# A helical minibinder against a Clostridium DUF2577 family protein

The starting design is a 93-residue, three-helix minibinder set against a DUF2577 family protein from Clostridium. All structures and binding outcomes here are computed, not measured.

Target sequence: MNIGNPYSFLVSTIRNQGSINSSEGVQLGKVISASPLTVSIGDLQLTQNNLLLADYLKEGYQRTIALNGTENSYNFRGDIAVNDTLALMKINSSTFLILCKVVLP

Starting binder: SLTLPQLVQLNIDSAESFAENAKKEIEEAEKEDPDSPDVKEAKELLEYLEKLLDELKRKAKEENPNYGEIFKLISDIQFVQGLIRDVLAKINH

In silico complex, binder last:
């Protein structure tokens, strides 16, 4: 079991859904609570048991940014907050994958 | 509901709007204090953001896009936007 590479799981899951051409597509949800994470899609309320969160969206995810050839590491600071809009994709009957935060133009 | 390409394009449009607005704000701050270290930092961050955005556009055009890489890159872009907002807030108090 490869549990040390959640990025690879995310890539595989997204590719499989795109290849199958899911009729449901990407859905938009609203964050109702950040801790514990609760997201609504219309009348449907999703809790931690229904949500799969990509590693780059998790609190404390570190990023390396190279400015003028110097790399700097940063912790993720734009945490998912109440009222954020998220893009989600249903991956099976009980589970939605959170893809990204969405900010409308 | 959205398709994956539509979601990606929405994120591209949002980032372009942010970059345009940030550039105007940085240019105005530079006129008031051309030697500001915060202005210099903001310019460097915006330049980096624009490089990430160019890469996102390139990945989105690939015949068989790697959406995992694309969404990670979108999250990196959103993070850099936050850094830019923080620096601009320091300039304006």
């Amino acid at each position: 079991m490869n549990i040390g590479n959640p990025y690879s799981f995310l890539v595989s899951t997204i590719r499989n859904q795109g290849s199958i051409n899911s009729s449901e597509g990407v859905q938009l949800g609203k964050v109702i609570s950040a801790s514990p994470l609760t997201v609504s899609i219309g009348d449907l309320q999703l809790t931690q048991n229904n949500l799969l969160l990509a590693d780059y969206l998790k609190e404390g995810y570190q990023r390396t940014i190279a400015l003028n050839g110097t790399e700097n590491s940063y912790n993720f600071r734009g945490d998912i907050a109440v009222n954020d809009t998220l893009a989600l994709m249903k991956i099976n009957s009980s589970t939605f994958l959170i893809l990204c935060k969405v900010v409308l133009p | 509901s959205l398709t994956l390409p539509q979601l990606v394009q929405l994120n591209i449009d949002s980032a372009e709007s942010f970059a345009e607005n940030a550039k105007k704000e940085i240019e105005e701050a530079e006129k008031e204090d051309p030697d500001s270290p915060d202005v210099k930092e903001a310019k460097e961050l915006l330049e980096y953001l624009e490089k990430l955005l160019d890469e996102l556009k390139r990945k989105a055009k690939e015949e068989n896009p790697n959406y995992g890489e694309i969404f990670k890159l979108i999250s990196d872009i959103q993070f850099v936007q936050g850094l830019i907002r923080d620096v601009l807030a320091k300039i304006n108090h």

Binder L2 pairs its backbone with target V26, while L4 and L7 in helix 1 cover the hydrophobic surface around that valine. Helix 2 rests L45 and Y48 against the target strand from I65 to L67. In helix 3, F71 sits against target I14, L99 and C100, D76 forms a salt bridge with target R63, and F79 lies among target R63, I65, Y74 and F76. Each mutant is compared with the parent sequence, meaning the best design so far.

## K72P/L83M

Predicted affinity is higher for K72P/L83M, which becomes the parent sequence. Near the start of helix 3, where proline is easier to accommodate, P72 keeps the lysine's contact with target Y56 but lets go of target Y7. The flexible M83 reaches target I65 as well as Y74, and binder F71 gains target Y56. Either mutation could be responsible.

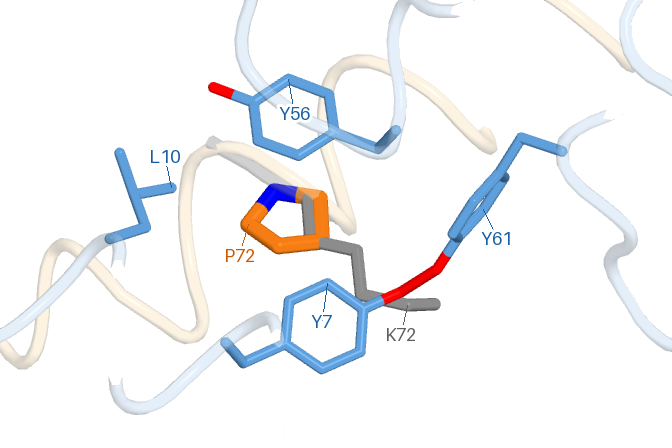
K72P near target Y7 and Y56, with the old side chain gray, the new one orange and target residues blue. Throughout, dashed lines are the polar contacts of just the one model drawn; a bond that most other predictions lack is treated as absent in the text.

## N11Y/Q78M

N11Y/Q78M is much less likely to bind, by the model. In the parent, N11 only grazes target C100 and K101, and Q78 hydrogen-bonds to the K101 backbone. Tyrosine adds bulk and methionine cannot donate that bond, but the mutant has no reliable placement, so neither explanation can be checked.

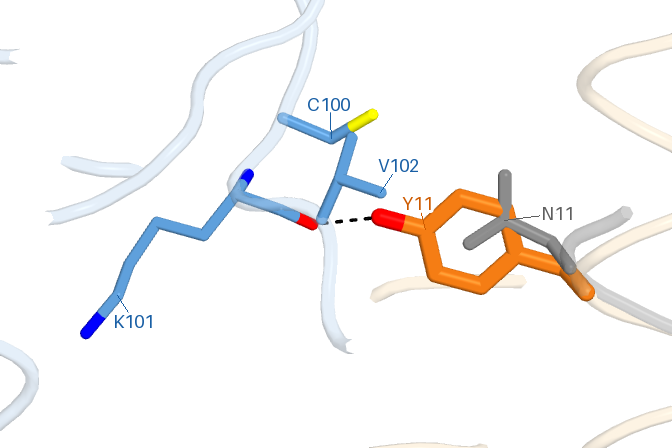
N11Y with target C100, K101 and V102.

## L2F/F79E

L2F/F79E is expected to be a weaker binder. F2 keeps the backbone pairing and lies against target V26 and L28. E79 remains beside target R63 and F76 but loses I65 and Y74. Putting a charge on this largely hydrophobic patch is the likelier cost, even with arginines nearby.

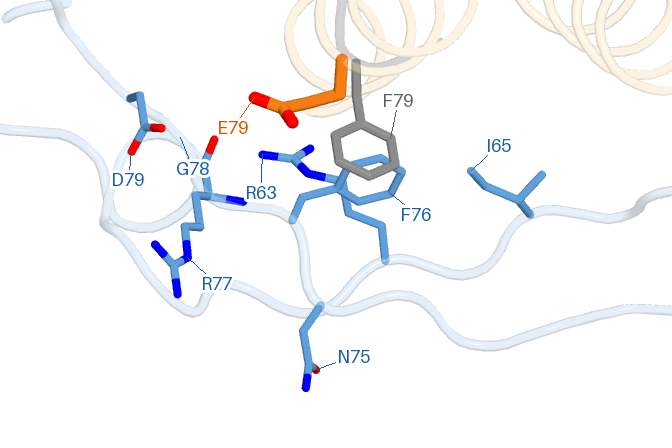
F79E with target R63, I65, F76 and R77.

## L2M/P72K

With L2M/P72K, predicted affinity is essentially unchanged, and the parent stays. M2 preserves the backbone pairing, while the restored lysine lies against target Y56 and Y61. Position 72 apparently does not require proline.

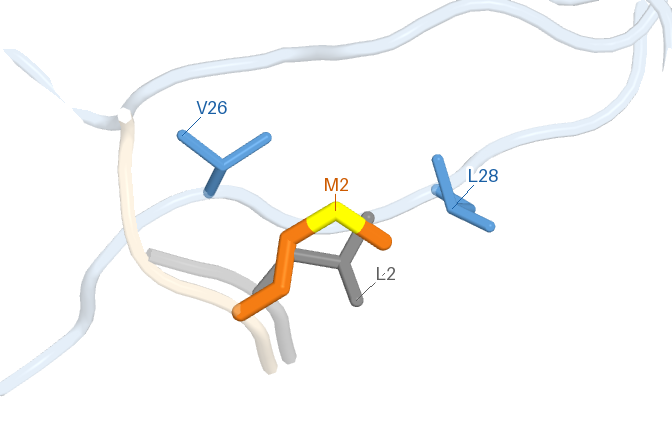
L2M with target V26 and L28.

## Q78S/F79T

Predicted affinity falls with Q78S/F79T. The short S78 loses the glutamine's hold on target K101, and T79 retains only target F76 from the ring's former surroundings. Both side chains seem too small to reach their partners fully.

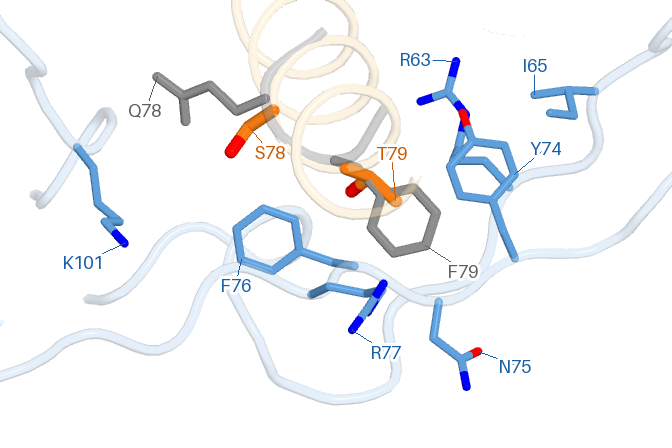
F79T and Q78S with target R63, I65, Y74, F76 and K101.

## E44D/Y48F/I74V

E44D/Y48F/I74V is about as likely to bind as the parent, by the model, and is not kept. D44 hydrogen-bonds to target N68, F48 covers target I65 to L67 as tyrosine did, and V74 remains marginal to target C100. The tyrosine hydroxyl looks dispensable.

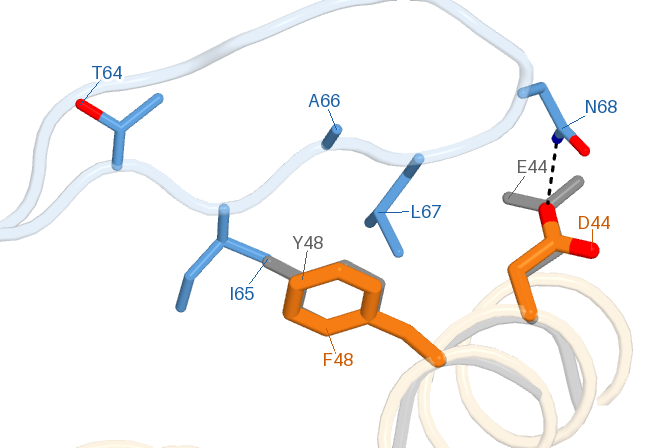
Y48F and E44D along target T64 to N68.

## L2G/L4T

A much weaker binder is expected from L2G/L4T. G2 loses both the backbone pairing with target V26 and the contact with L28, and T4 no longer reaches target M89. Binder L7 also slips off target A87 and C100, suggesting that these N-terminal side chains help seat helix 1.

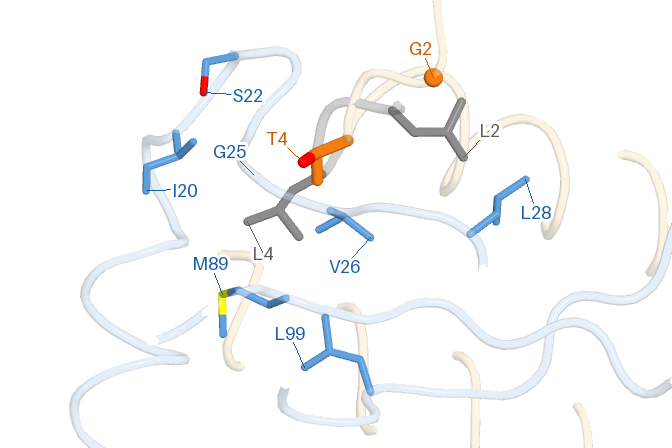
L4T and L2G with target V26, L28 and M89.

## N11S/Y48S/S75G

N11S/Y48S/S75G is expected to be a stronger binder and becomes the parent sequence. S11 makes no lasting contact, and S48 trades the ring's packing for a hydrogen bond to the target A66 backbone. G75 gives up the serine's contacts with target Y56 and R63, apart from a backbone bond to R63. Binder V80 now meets target I65, so smaller side chains may let the helices settle differently, though no single mutation can be credited.

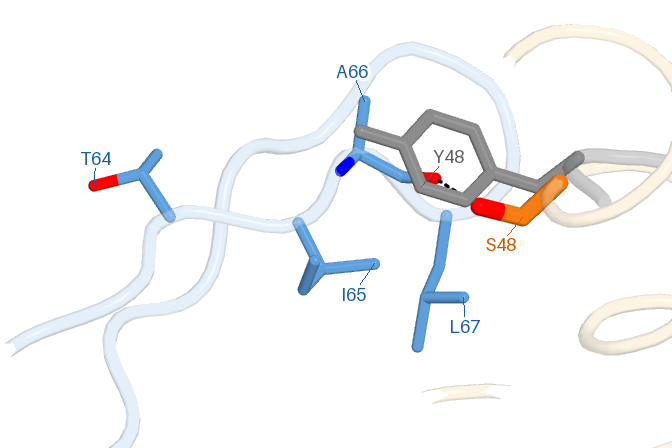
Y48S beside target I65, A66 and L67.

## L7M/F79I

Predicted affinity is far lower for L7M/F79I. M7 keeps the leucine's partners, target V26, A87 and C100. I79 touches target I65 and F76 but loses R63 and Y74, and binder L45 leaves target L67. A branched aliphatic side chain is probably a poor substitute for the flat ring.

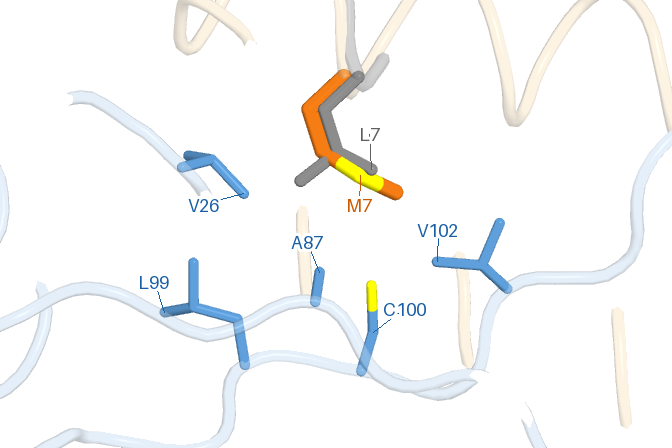
L7M with target V26, A87 and C100.

## F71W/P72R

The model makes F71W/P72R far less likely to bind. R72 gains a salt bridge with target D55, but W71 loses target C100 and binder Q78 stops packing against target K101. Since lysine was tolerated at 72, the larger indole at 71 is the more plausible culprit.

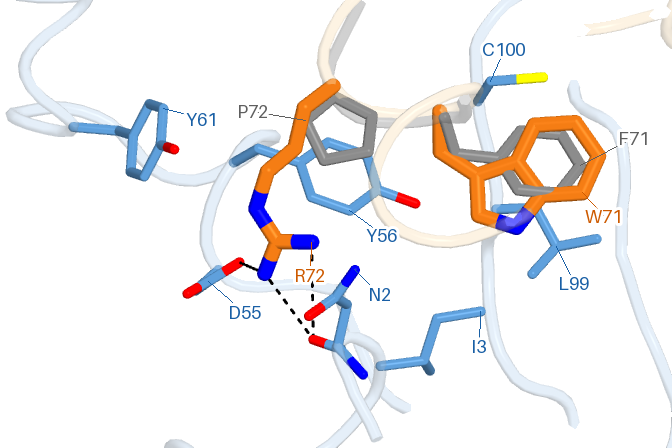
P72R and F71W with target D55, Y56, L99 and C100.

## D13R/Q78Y

D13R/Q78Y has lower predicted affinity. R13 abandons target P105, while Y78 hydrogen-bonds to the backbone of target K101 and V103. The binder shifts, and helix 2 loses contacts with target A66 to N68, which may outweigh the local gain.

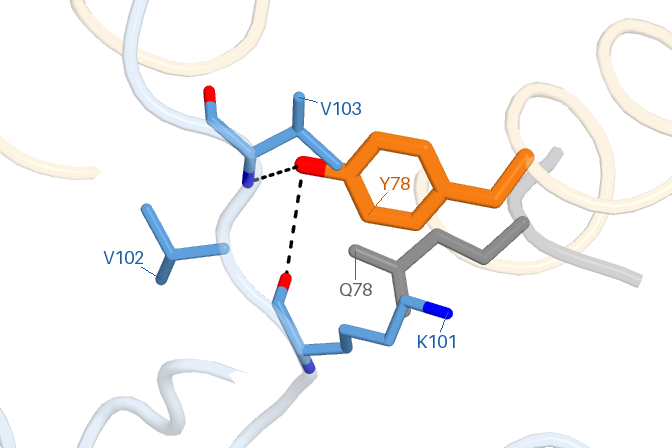
Q78Y with target K101, V102 and V103.

## S14D/D76Q

S14D/D76Q is expected to bind much more weakly. D14 touches target V103 but loses the serine's hydrogen bond to its backbone, perhaps because a carboxylate cannot act as a donor. Q76 reduces the salt bridge with target R63 to a neutral hydrogen bond and leaves target I65. Both losses could matter.

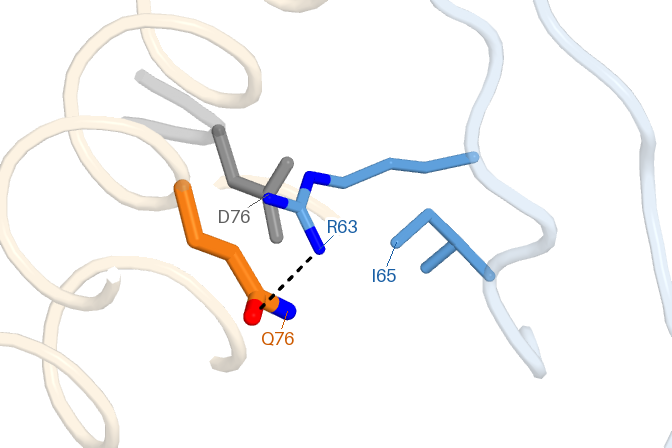
D76Q with target R63 and I65.

## V8I/N66D

Predicted affinity rises with V8I/N66D, the new parent sequence. Neither valine nor isoleucine at 8 steadily touches the target. In the loop before helix 3, D66 forms a hydrogen bond with target Y7 that asparagine did not. Carboxylates are good acceptors for a tyrosine hydroxyl, so this may explain the gain, although I8 could act through the binder's fold.

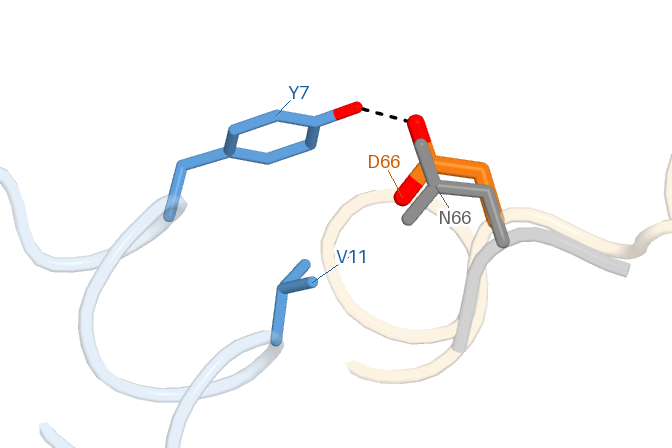
N66D with target Y7 and V11.

## G75S/F79Y

G75S/F79Y is less likely to bind, by the model. S75 only brushes its neighbours, while Y79 keeps target I65 and Y74 but loses R63 and F76. Binder L45 and V80 also lose their target contacts. The two added hydroxyls may disturb a close fit.

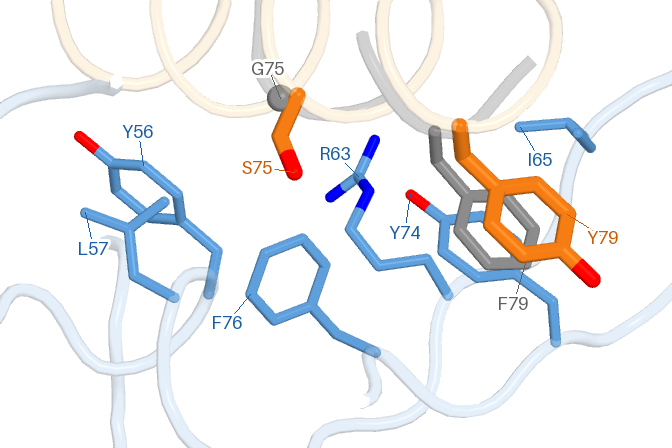
F79Y and G75S with target Y56, R63, I65, Y74 and F76.

## L45I/E69S/D76N

For L45I/E69S/D76N, predicted affinity is lower. I45 hardly reaches target L67, and S69 loses an already faint contact with target Y7. N76, like glutamine earlier, hydrogen-bonds to target R63 without a salt bridge, again suggesting that the charge is useful.

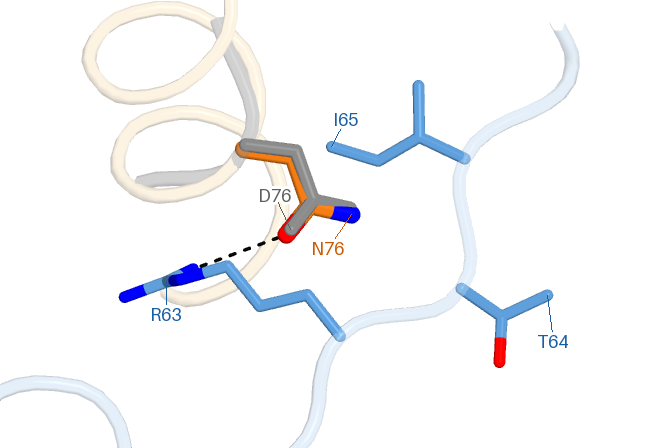
D76N with target R63, T64 and I65.

## F71Y/P72N/G75Q

F71Y/P72N/G75Q is expected to be a far weaker binder, and the model cannot place it with confidence. A hydroxyl at 71 would enter the largely hydrophobic site formed by target I14, Y56, L99 and C100, and glutamine adds bulk at 75. These explanations remain conjecture.

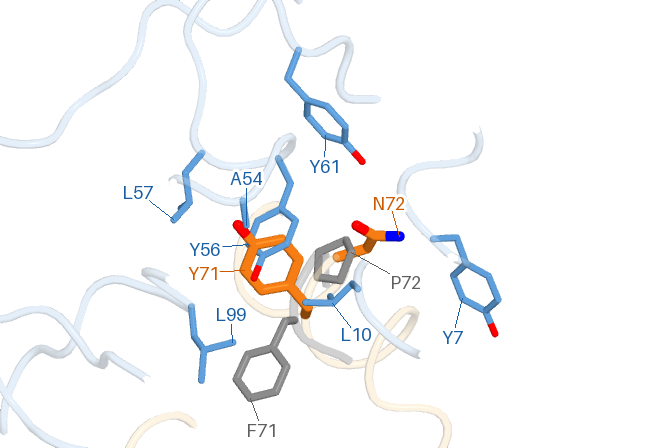
F71Y and P72N overlaid on the parent's pose, with target Y7, Y56 and L99.

## The resulting design

The best design carries V8I/N11S/Y48S/N66D/K72P/S75G/L83M. Its modelled interface is confident, and its predicted affinity is far higher than that of the starting design.

Final binder: SLTLPQLIQLSIDSAESFAENAKKEIEEAEKEDPDSPDVKEAKELLESLEKLLDELKRKAKEENPDYGEIFPLIGDIQFVQGMIRDVLAKINH

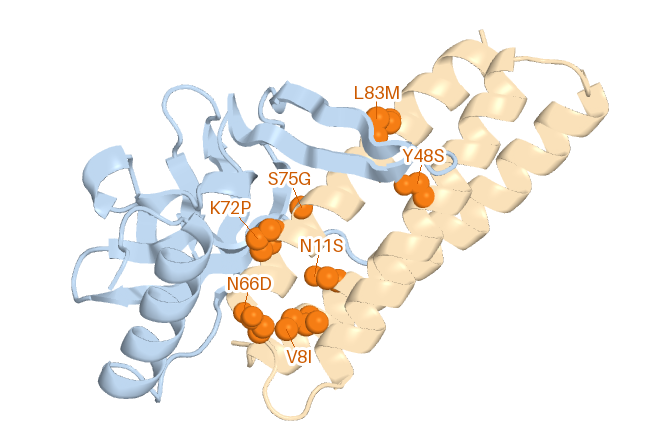
The final complex, with the target pale blue, the binder pale orange and side chains changed from the start as orange spheres.

## What this target wants

The predictions favor hydrophobic side chains at binder positions 2, 4 and 7 over target V26, M89 and A87, together with backbone pairing at 2. They favor phenylalanine at 71, against target L99 and C100, and at 79, against target I65, Y74 and F76. Every mutant replacing either ring fares worse, though always alongside other mutations.

Around these anchors, the favored polar residues are aspartate at 76 for target R63, aspartate at 66 for target Y7, and serine at 14 and glutamine at 78 for the backbone of target V103 and K101. The best design keeps leucine at 45 on target L67 and small residues at 11, 48 and 75, while position 72 accepts proline or lysine. The predictions argue against trimming the N-terminal leucines, neutralizing D76, or adding bulk or polarity at the phenylalanines, and a new salt bridge or hydrogen bond need not make up for lost packing.